Reshaping a nanobody against a Mesorhizobium ATPase

The target was a T2SS/T4P/T4SS family ATPase from an unclassified Mesorhizobium, or possibly one domain of it: MSEIAINRPGELFIERLGAKEMEHVVKREVTPGWIRHISTGVASATNQVINEEKPVLSAALPSGERIQCILPPAAPEGGAISIRKQVIMDMSLAAYKDLGAFEDT

The starting binder was a 115-residue nanobody: QVQLQESGGGLVQAGGSLRLSCAASGSDIDDAAMTWYRQAPGKQREWVATMLSEGFKYYASSVEGRFTLSRDNAKNTVYLQMNSLKPEDTAVYYCNLQIGGRDYWGQGTQVTVSS

The predicted pose of the binder on its target:
């Protein structure tokens, strides 16, 4: 897996290594509040700020991923997140939420 | 260390175009989020547009369709092409570079759109 994209709440897209197209997954747990929670957690872990006046954030995670977080007004449908890496990683949304909390410590 | 220099501002008639440049030194723009902000007299600073390190672009609704971000990695420069300018676009435009936990700001360039 080389990319996870949440273009709006309620769904995600997964690009697997060698795949012809991204896999679309419906995930109701990916709410605007969930996206904001992950985004503010990433901002805190990297000494950055994300809010309506500074709605876009990019960071490198210690595990090697690049993460981009976008909140309203830049993501008017309620938020967006992109995570990219070169190495295949088998992660669920719950596991990724836990990874973010782990890296805060 | 990291320095940003905006250029390309000026006076233009409504309906006209300008291209702003933000030249960076001390850091690669393709490792950073590059953002344009603007501040009109007596108003709070307003987010305008962001280009993420991967090249994804996001625009405020007030400028979408009229403003376009681009970059030239060889010159380490990001551009804001501003078309169909309106008097409401009059402001000082600031470039911001965000990498890791740090923000860097330019001194700004004035854009004035006359009716």
């Amino acid at each position: 897996m080389s990319e996870i994209a949440i273009n709006r709440p309620g769904e995600l897209f997964i690009e697997r290594l060698g795949a012809k197209e991204m896999e679309h997954v419906v995930k109701r747990e990916v709410t605007p509040g969930w996206i904001r929670h992950i985004s503010t957690g990433v901002a805190s872990a990297t000494n950055q700020v994300i809010n309506e006046e500074k709605p876009v954030l990019s960071a490198a995670l210690p595990s090697g991923e690049r993460i981009q977080c976008i909140l309203p007004p830049a993501a008017p449908e309620g938020g967006a997140i992109s995570i990219r890496k070169q190495v295949i990683m088998d992660m669920s949304l719950a596991a990724y939420k836990d990874l973010g909390a782990f890296e805060d410590t | 260390q990291v320095q940003l220099q905006e250029s390309g501002g000026g006076l233009v008639q409504a309906g006209g175009s300008l291209r702003l440049s933000c030249a960076a030194s001390g850091s690669d723009i393709d490792d950073a989020a590059m953002t344009w902000y603007r501040q009109a007299p007596g108003k709070q600073r307003e987010w305008v547009a962001t280009m993420l390190s991967e090249g994804f672009k996001y625009y405020a609704s007030s400028v979408e369709g009229r403003f376009t971000l681009s970059r030239d990695n060889a010159k380490n420069t990001v551009y804001l092409q501003m078309n169909s300018l309106k008097p409401e676009d009059t402001a000082v435009y600031y470039c911001n570079l965000q990498i890791g936990g740090r923000d860097y700001w330019g001194q700004g360039t004035q854009v004035t759109v006359s009716s």

The site spanned several target strands and neighbouring loops, mixing hydrophobic Val56 and Ile70 with polar Ser58 and Gln68 and positively charged Lys54 and Arg66. The nanobody met it mainly through CDR2, CDR3 and framework Trp47. Numbering is sequential along each chain and follows no antibody scheme.

All structures and outcomes here were computed predictions, with nothing measured experimentally. Each trial was built on, and compared with, the best design so far, called the template.

1. In p.Leu52Tyr + p.Glu54Asn, the old leucine had rested against target Val56 and Gln68, and the glutamate had hydrogen-bonded to Gln68. The pair was predicted to be harmful. No reliable pose emerged, so crowding by the larger tyrosine was only a possibility.

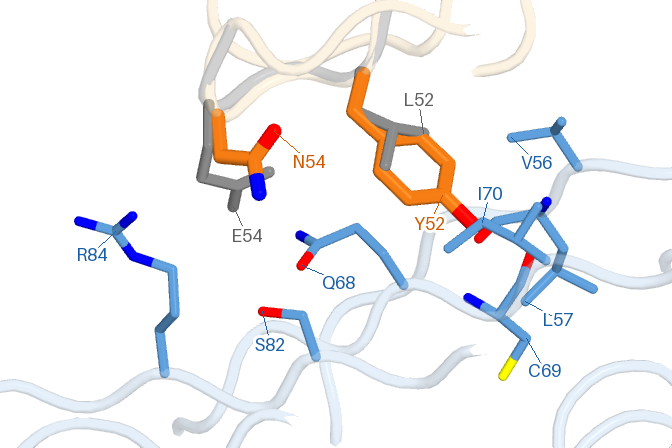
Changes p.Leu52Tyr + p.Glu54Asn overlaid on the template pose, with old side chains gray, new ones orange, and target residues including Val56, Gln68 and Ile70 blue. Only one of the repeated predictions is pictured each time, with dashes for its possible hydrogen bonds; the discussion ignores those that don't recur across predictions.

2. The changes p.Gln98Asp + p.Gly100Tyr replaced a hydrogen-bond partner of target Gln48 and a glycine that grazed Gln48 and Ser58. The variant was predicted to bind more weakly. Its placement was uncertain, though losing glycine may have restricted CDR3's shape.

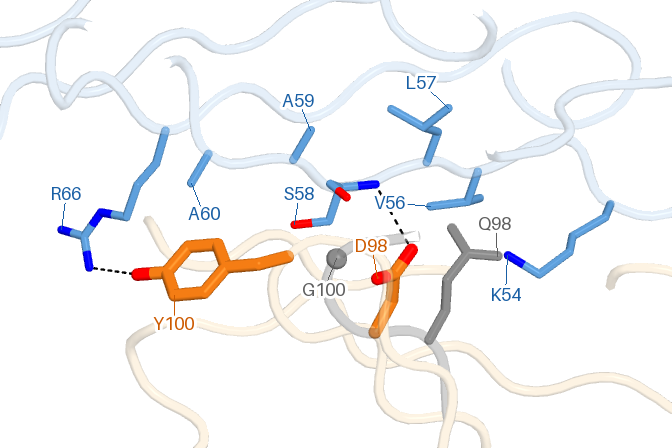
Changes p.Gln98Asp + p.Gly100Tyr with target Lys54, Ser58 and Arg66.

3. With p.Asp31Trp + p.Gln98Tyr + p.Gly100Tyr + p.Gly101Leu, four side chains grew. Gln98 had bonded to target Gln48, Asp31 had brushed target Arg66, and the glycines had skimmed target Thr46 to Gln48 and Ser58. Weaker binding was predicted. Without a dependable pose, no single change could be blamed.

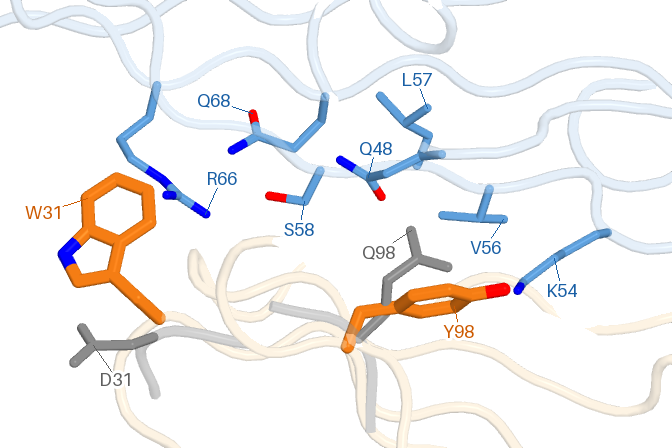
Overlay of p.Gln98Tyr + p.Asp31Trp with target Gln48, Ser58 and Arg66.

4. The pair p.Asp31Tyr + p.Gly101Leu altered residues in only faint contact with the target, at Arg66 and at Thr46 to Gln48 respectively. It was predicted to be harmful. The new contacts were unresolved, but perhaps these peripheral positions had little use for bulk.

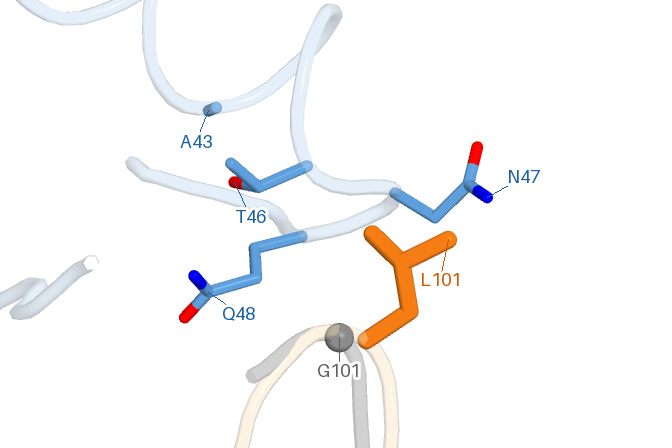
Overlay of p.Gly101Leu with target Thr46, Asn47 and Gln48.

5. In p.Thr50Asp + p.Leu52Phe + p.Tyr58Met + p.Gly101Pro, the three CDR2 residues had together covered target Val56, Gln68 and Ile70, while the glycine lay near Gln48. This design was predicted to bind far more weakly and could not be placed reliably. Putting a charge beside hydrophobic Val56 may have been costly, as may proline's rigidity.

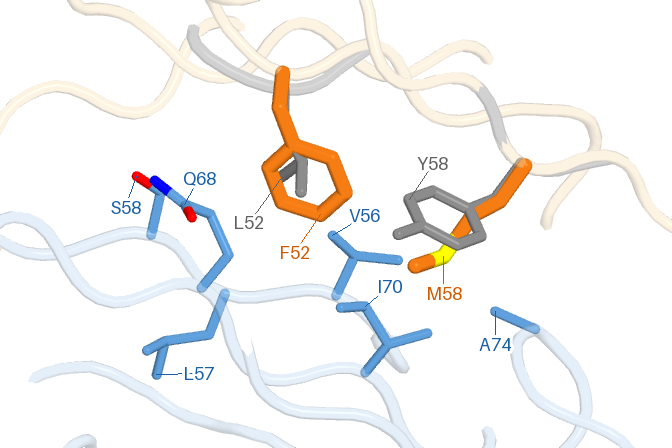
Overlay of p.Leu52Phe + p.Tyr58Met with target Val56, Gln68 and Ile70.

6. The changes p.Glu54Asp + p.Tyr58Lys shortened the acid bonded to target Gln68 and replaced the ring lying on target Ile70. Together they were predicted to be harmful. Aspartate might have fallen short of its partner, but the pose was too uncertain to tell.

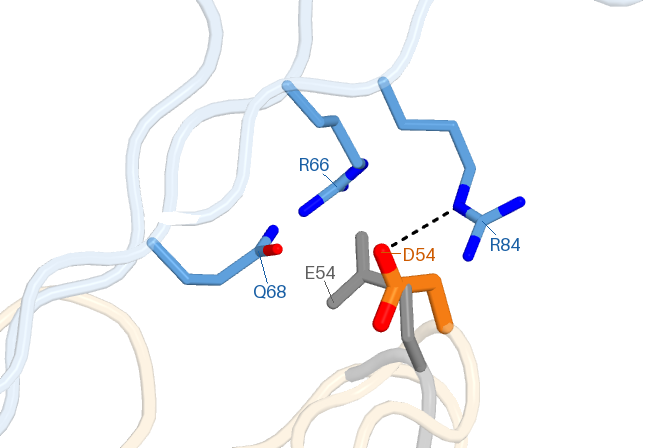
Change p.Glu54Asp with target Arg66, Gln68 and Arg84.

7. With p.Leu52Gln + p.Gly100Asn, amides replaced the leucine against target Val56 and Gln68 and the glycine near target Gln48 and Ser58. Binding was predicted to weaken. No trustworthy geometry was available to distinguish lost hydrophobic packing from a strained loop.

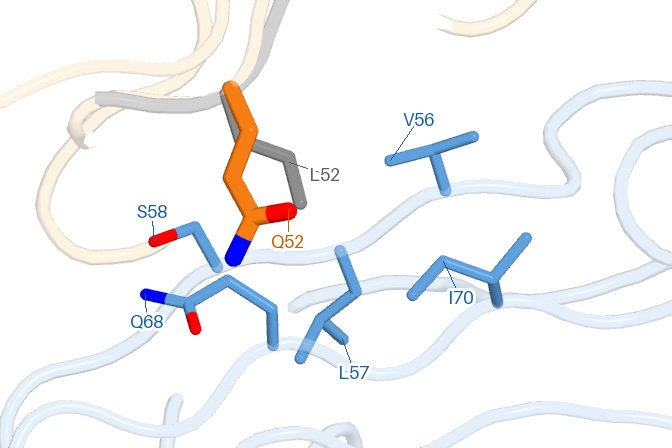
Overlay of p.Leu52Gln with target Val56, Gln68 and Ile70.

8. The set p.Asp31Leu + p.Ser53Arg + p.Gly100Asn changed residues that had only skirted the target: Asp31 at Arg66, Ser53 at Arg66 and Gln68, and Gly100 at Gln48 and Ser58. It was predicted to be harmful. The pose was unsettled, although removing an acid and adding arginine near Arg66 could have caused repulsion.

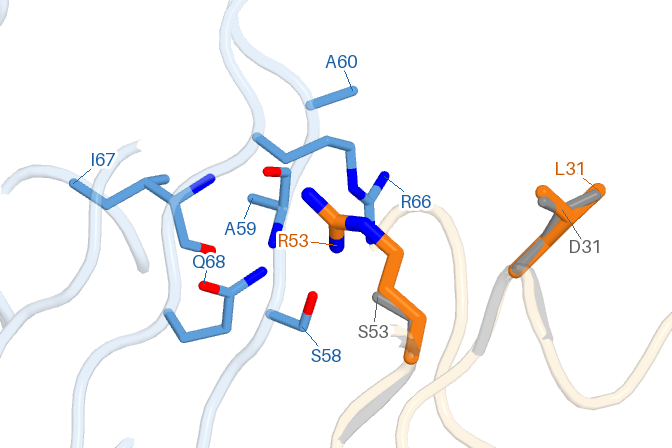
Overlay of p.Ser53Arg + p.Asp31Leu with target Ser58, Arg66 and Gln68.

9. Before p.Asp31Gln + p.Leu52Tyr + p.Phe56Tyr + p.Tyr58Met, Asp31 had grazed target Arg66, Leu52 and Tyr58 had covered target Val56, Gln68 and Ile70, and Phe56 had lacked a steady partner. The variant was predicted to bind more weakly, with no reliable contacts to explain why. The starting design remained the template.

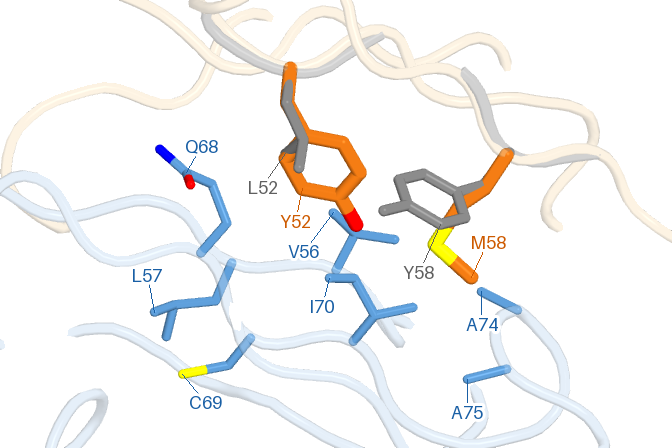
Overlay of p.Leu52Tyr + p.Tyr58Met with target Val56, Gln68 and Ile70.

10. Neither residue replaced in p.Ala33Leu + p.Phe56Thr had touched the target consistently. The pair was predicted to be helpful and entered the template. Leu33 settled against target Val56, Leu57 and Ser58, while Thr56 still made no lasting contact. Elsewhere, binder Tyr37 met target Lys54, and binder Ser53 and Gln98 gained hydrogen bonds to target Gln68 and Ser58. Leucine plausibly filled space that alanine had left empty, though neither change was tested alone.

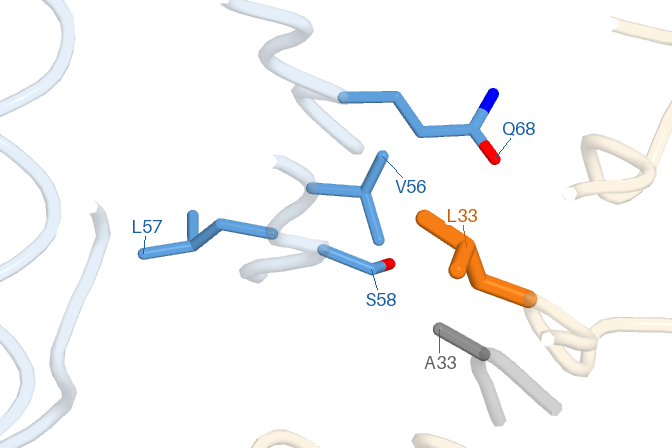
Change p.Ala33Leu with target Val56, Leu57 and Ser58.

11. In p.Asp31Tyr + p.Leu52Thr + p.Glu54Leu + p.Tyr58Val, the outgoing Asp31 had by now formed a salt bridge with target Arg66. Leu52 and Tyr58 had leaned on target Ile70, and Glu54 had bonded to target Gln68 while close to the like-charged Glu3. Much weaker binding was predicted, and no clear pose emerged. Losing the salt bridge while shrinking two packing residues may have removed too much support.

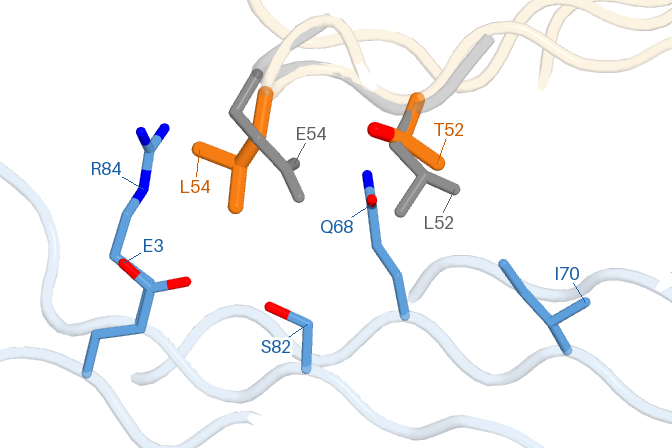
Changes p.Glu54Leu + p.Leu52Thr with target Glu3, Gln68 and Ile70.

12. Next came p.Leu52Thr + p.Tyr58Lys + p.Ile99Arg + p.Asp103Glu. Leu52 had touched target Gln68 and Ile70, Tyr58 had shared Ile70, Ile99 had no regular partner, and Asp103 had paired with target Lys54. The design was predicted to bind more tightly and became the template. Thr52 made only light contact, Lys58 reached target Ala74, and Glu103 kept the salt bridge. Binder Gly100 and Gly101 gained backbone hydrogen bonds to target Ser58, while those recently gained by Ser53 and Gln98 disappeared. A better-seated CDR3 may have outweighed those losses and Arg99's proximity to positive target Arg66.

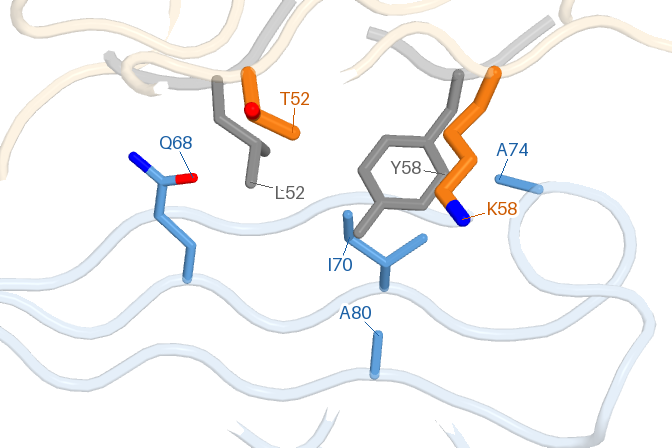
Changes p.Tyr58Lys + p.Leu52Thr with target Gln68, Ile70 and Ala74.

13. The pair p.Thr52Ile + p.Glu103Asp enlarged a residue brushing target Gln68 and Ile70 and shortened the acid paired with target Lys54. It was predicted to be very harmful, leaving the pose unresolved. Aspartate had made that bridge in earlier templates, so suspicion fell tentatively on the larger, nonpolar isoleucine.

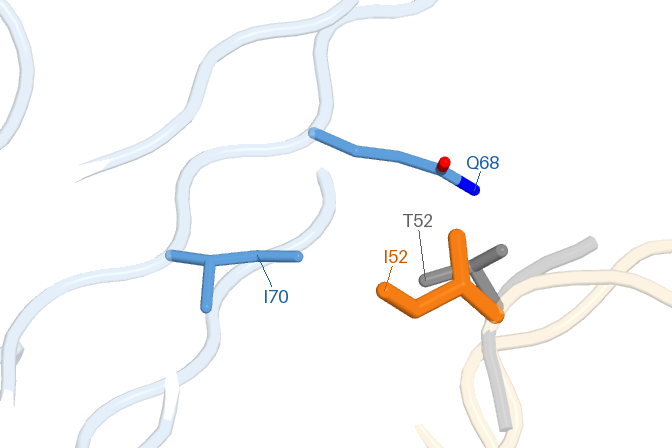
Change p.Thr52Ile with target Gln68 and Ile70.

14. Before p.Ser53Met + p.Glu54Leu + p.Gly101Ala, Ser53 had hydrogen-bonded to target Gln68 and Arg84. Glu54 had engaged target Ser82 and Arg84 but sat near Glu3, and Gly101 had bonded to the backbone of target Ser58. Tighter binding was predicted, and all three changes were kept. Met53 lay across target Arg66, Gln68 and Ser82 to Arg84, with a backbone bond to Gln68. Leu54 packed against target Glu3, Ala5 and Ser82, while Ala101 retained only glancing contacts. Broader packing and relief of charge repulsion probably repaid the lost polar interactions.

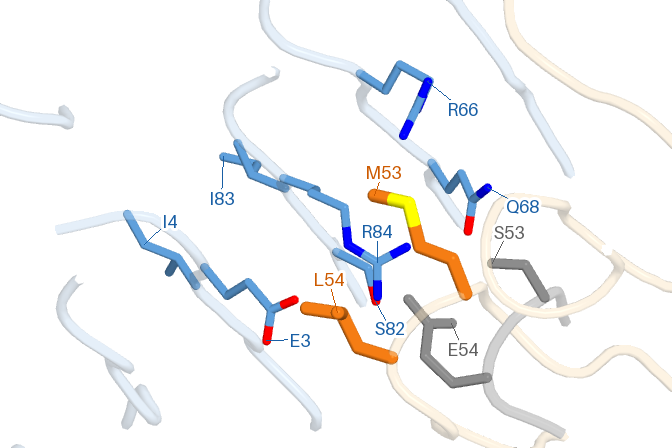
Changes p.Glu54Leu + p.Ser53Met with target Glu3, Gln68, Ser82 and Arg84.

15. The changes p.Asp31Thr + p.Gly100Val replaced an acid bridging target Arg66 and Arg84 and a glycine whose backbone bonded to target Ser58 and Ala59. The variant was predicted to bind more weakly. Thr31 offered just a backbone hydrogen bond to Arg66, and Val100 only skimmed the surface. Losing either the salt bridges or the loop's close approach could have explained the decline.

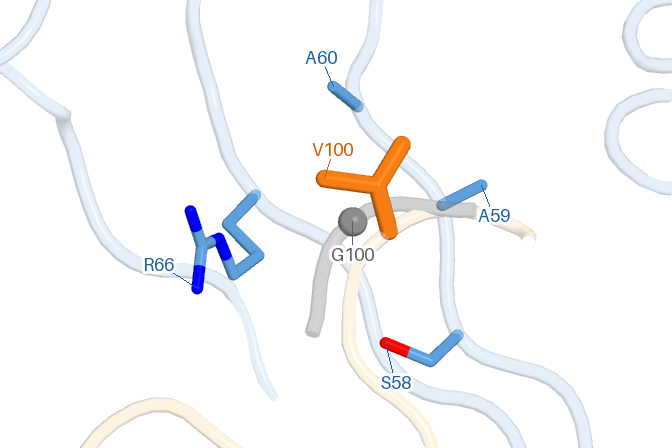
Change p.Gly100Val with target Ser58, Ala59, Ala60 and Arg66.

16. In p.Asp30Asn + p.Thr52Val, the aspartate's backbone had bonded to target Arg84, while the threonine had packed against target Ile70 and Ser82 and hydrogen-bonded to the latter. These conservative changes were predicted to be strongly harmful. Asn30 kept the backbone bond, but Val52 touched only Ile70, and binder Thr50, Lys58 and Gln98 lost packing contacts, although Leu33 gained some. Valine resembles threonine in shape, making the missing hydroxyl a likely but unisolated cause.

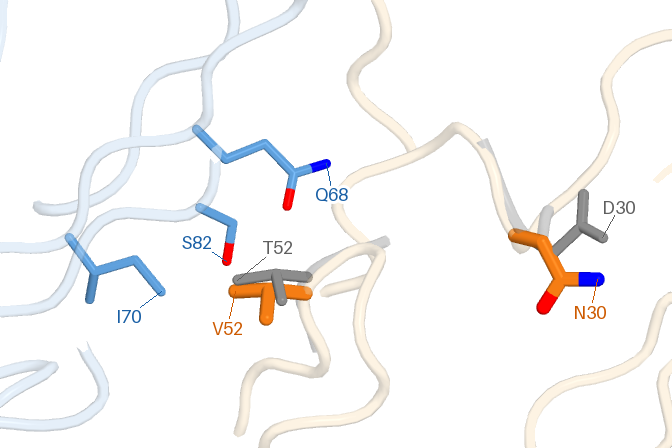
Changes p.Thr52Val + p.Asp30Asn with target Gln68, Ile70 and Ser82.

The best design came from trial 14 and carried p.Ala33Leu + p.Leu52Thr + p.Ser53Met + p.Glu54Leu + p.Phe56Thr + p.Tyr58Lys + p.Ile99Arg + p.Gly101Ala + p.Asp103Glu. It had a confidently modelled interface and was predicted to bind far more tightly than the start.

Its sequence was: QVQLQESGGGLVQAGGSLRLSCAASGSDIDDALMTWYRQAPGKQREWVATMTMLGTKKYASSVEGRFTLSRDNAKNTVYLQMNSLKPEDTAVYYCNLQRGAREYWGQGTQVTVSS

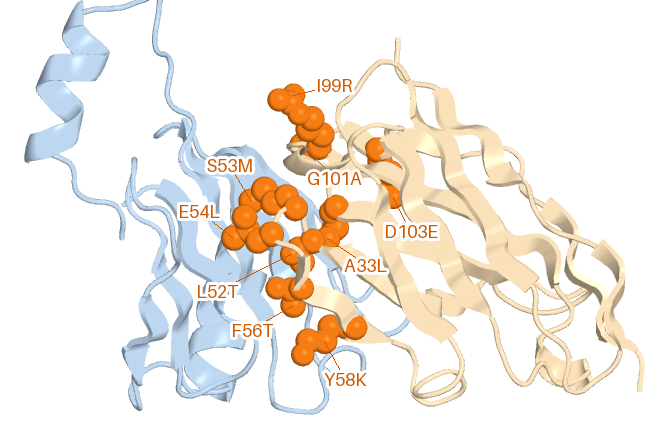
The whole final complex, with the target pale blue, the binder pale orange, and side chains that differ from the start as orange spheres.

For this target, the predictions favored hydrophobic side chains at binder positions 33, 53 and 54, spread over the strands from target Val56 across to Ser82 and Ala5, with support from binder Trp47 and Thr50. Position 52 suited a small residue with a hydroxyl for target Ser82. Around that core, the preferred design paired Asp31 with target Arg66 and Arg84, Lys58 with target Glu77, and Glu103 with target Lys54. Polar Thr56 bonded to target Asn7, and Gly100 brought its backbone against target Ser58 and Ala59.

The predictions argued against replacing binder Asp31 or Gly100, putting aromatic rings at position 52, or exchanging its threonine for a nonpolar residue. Every trial combined changes, however, and context mattered: Thr52, Leu54 and Lys58 each appeared in a combination predicted to be harmful before joining one predicted to be helpful.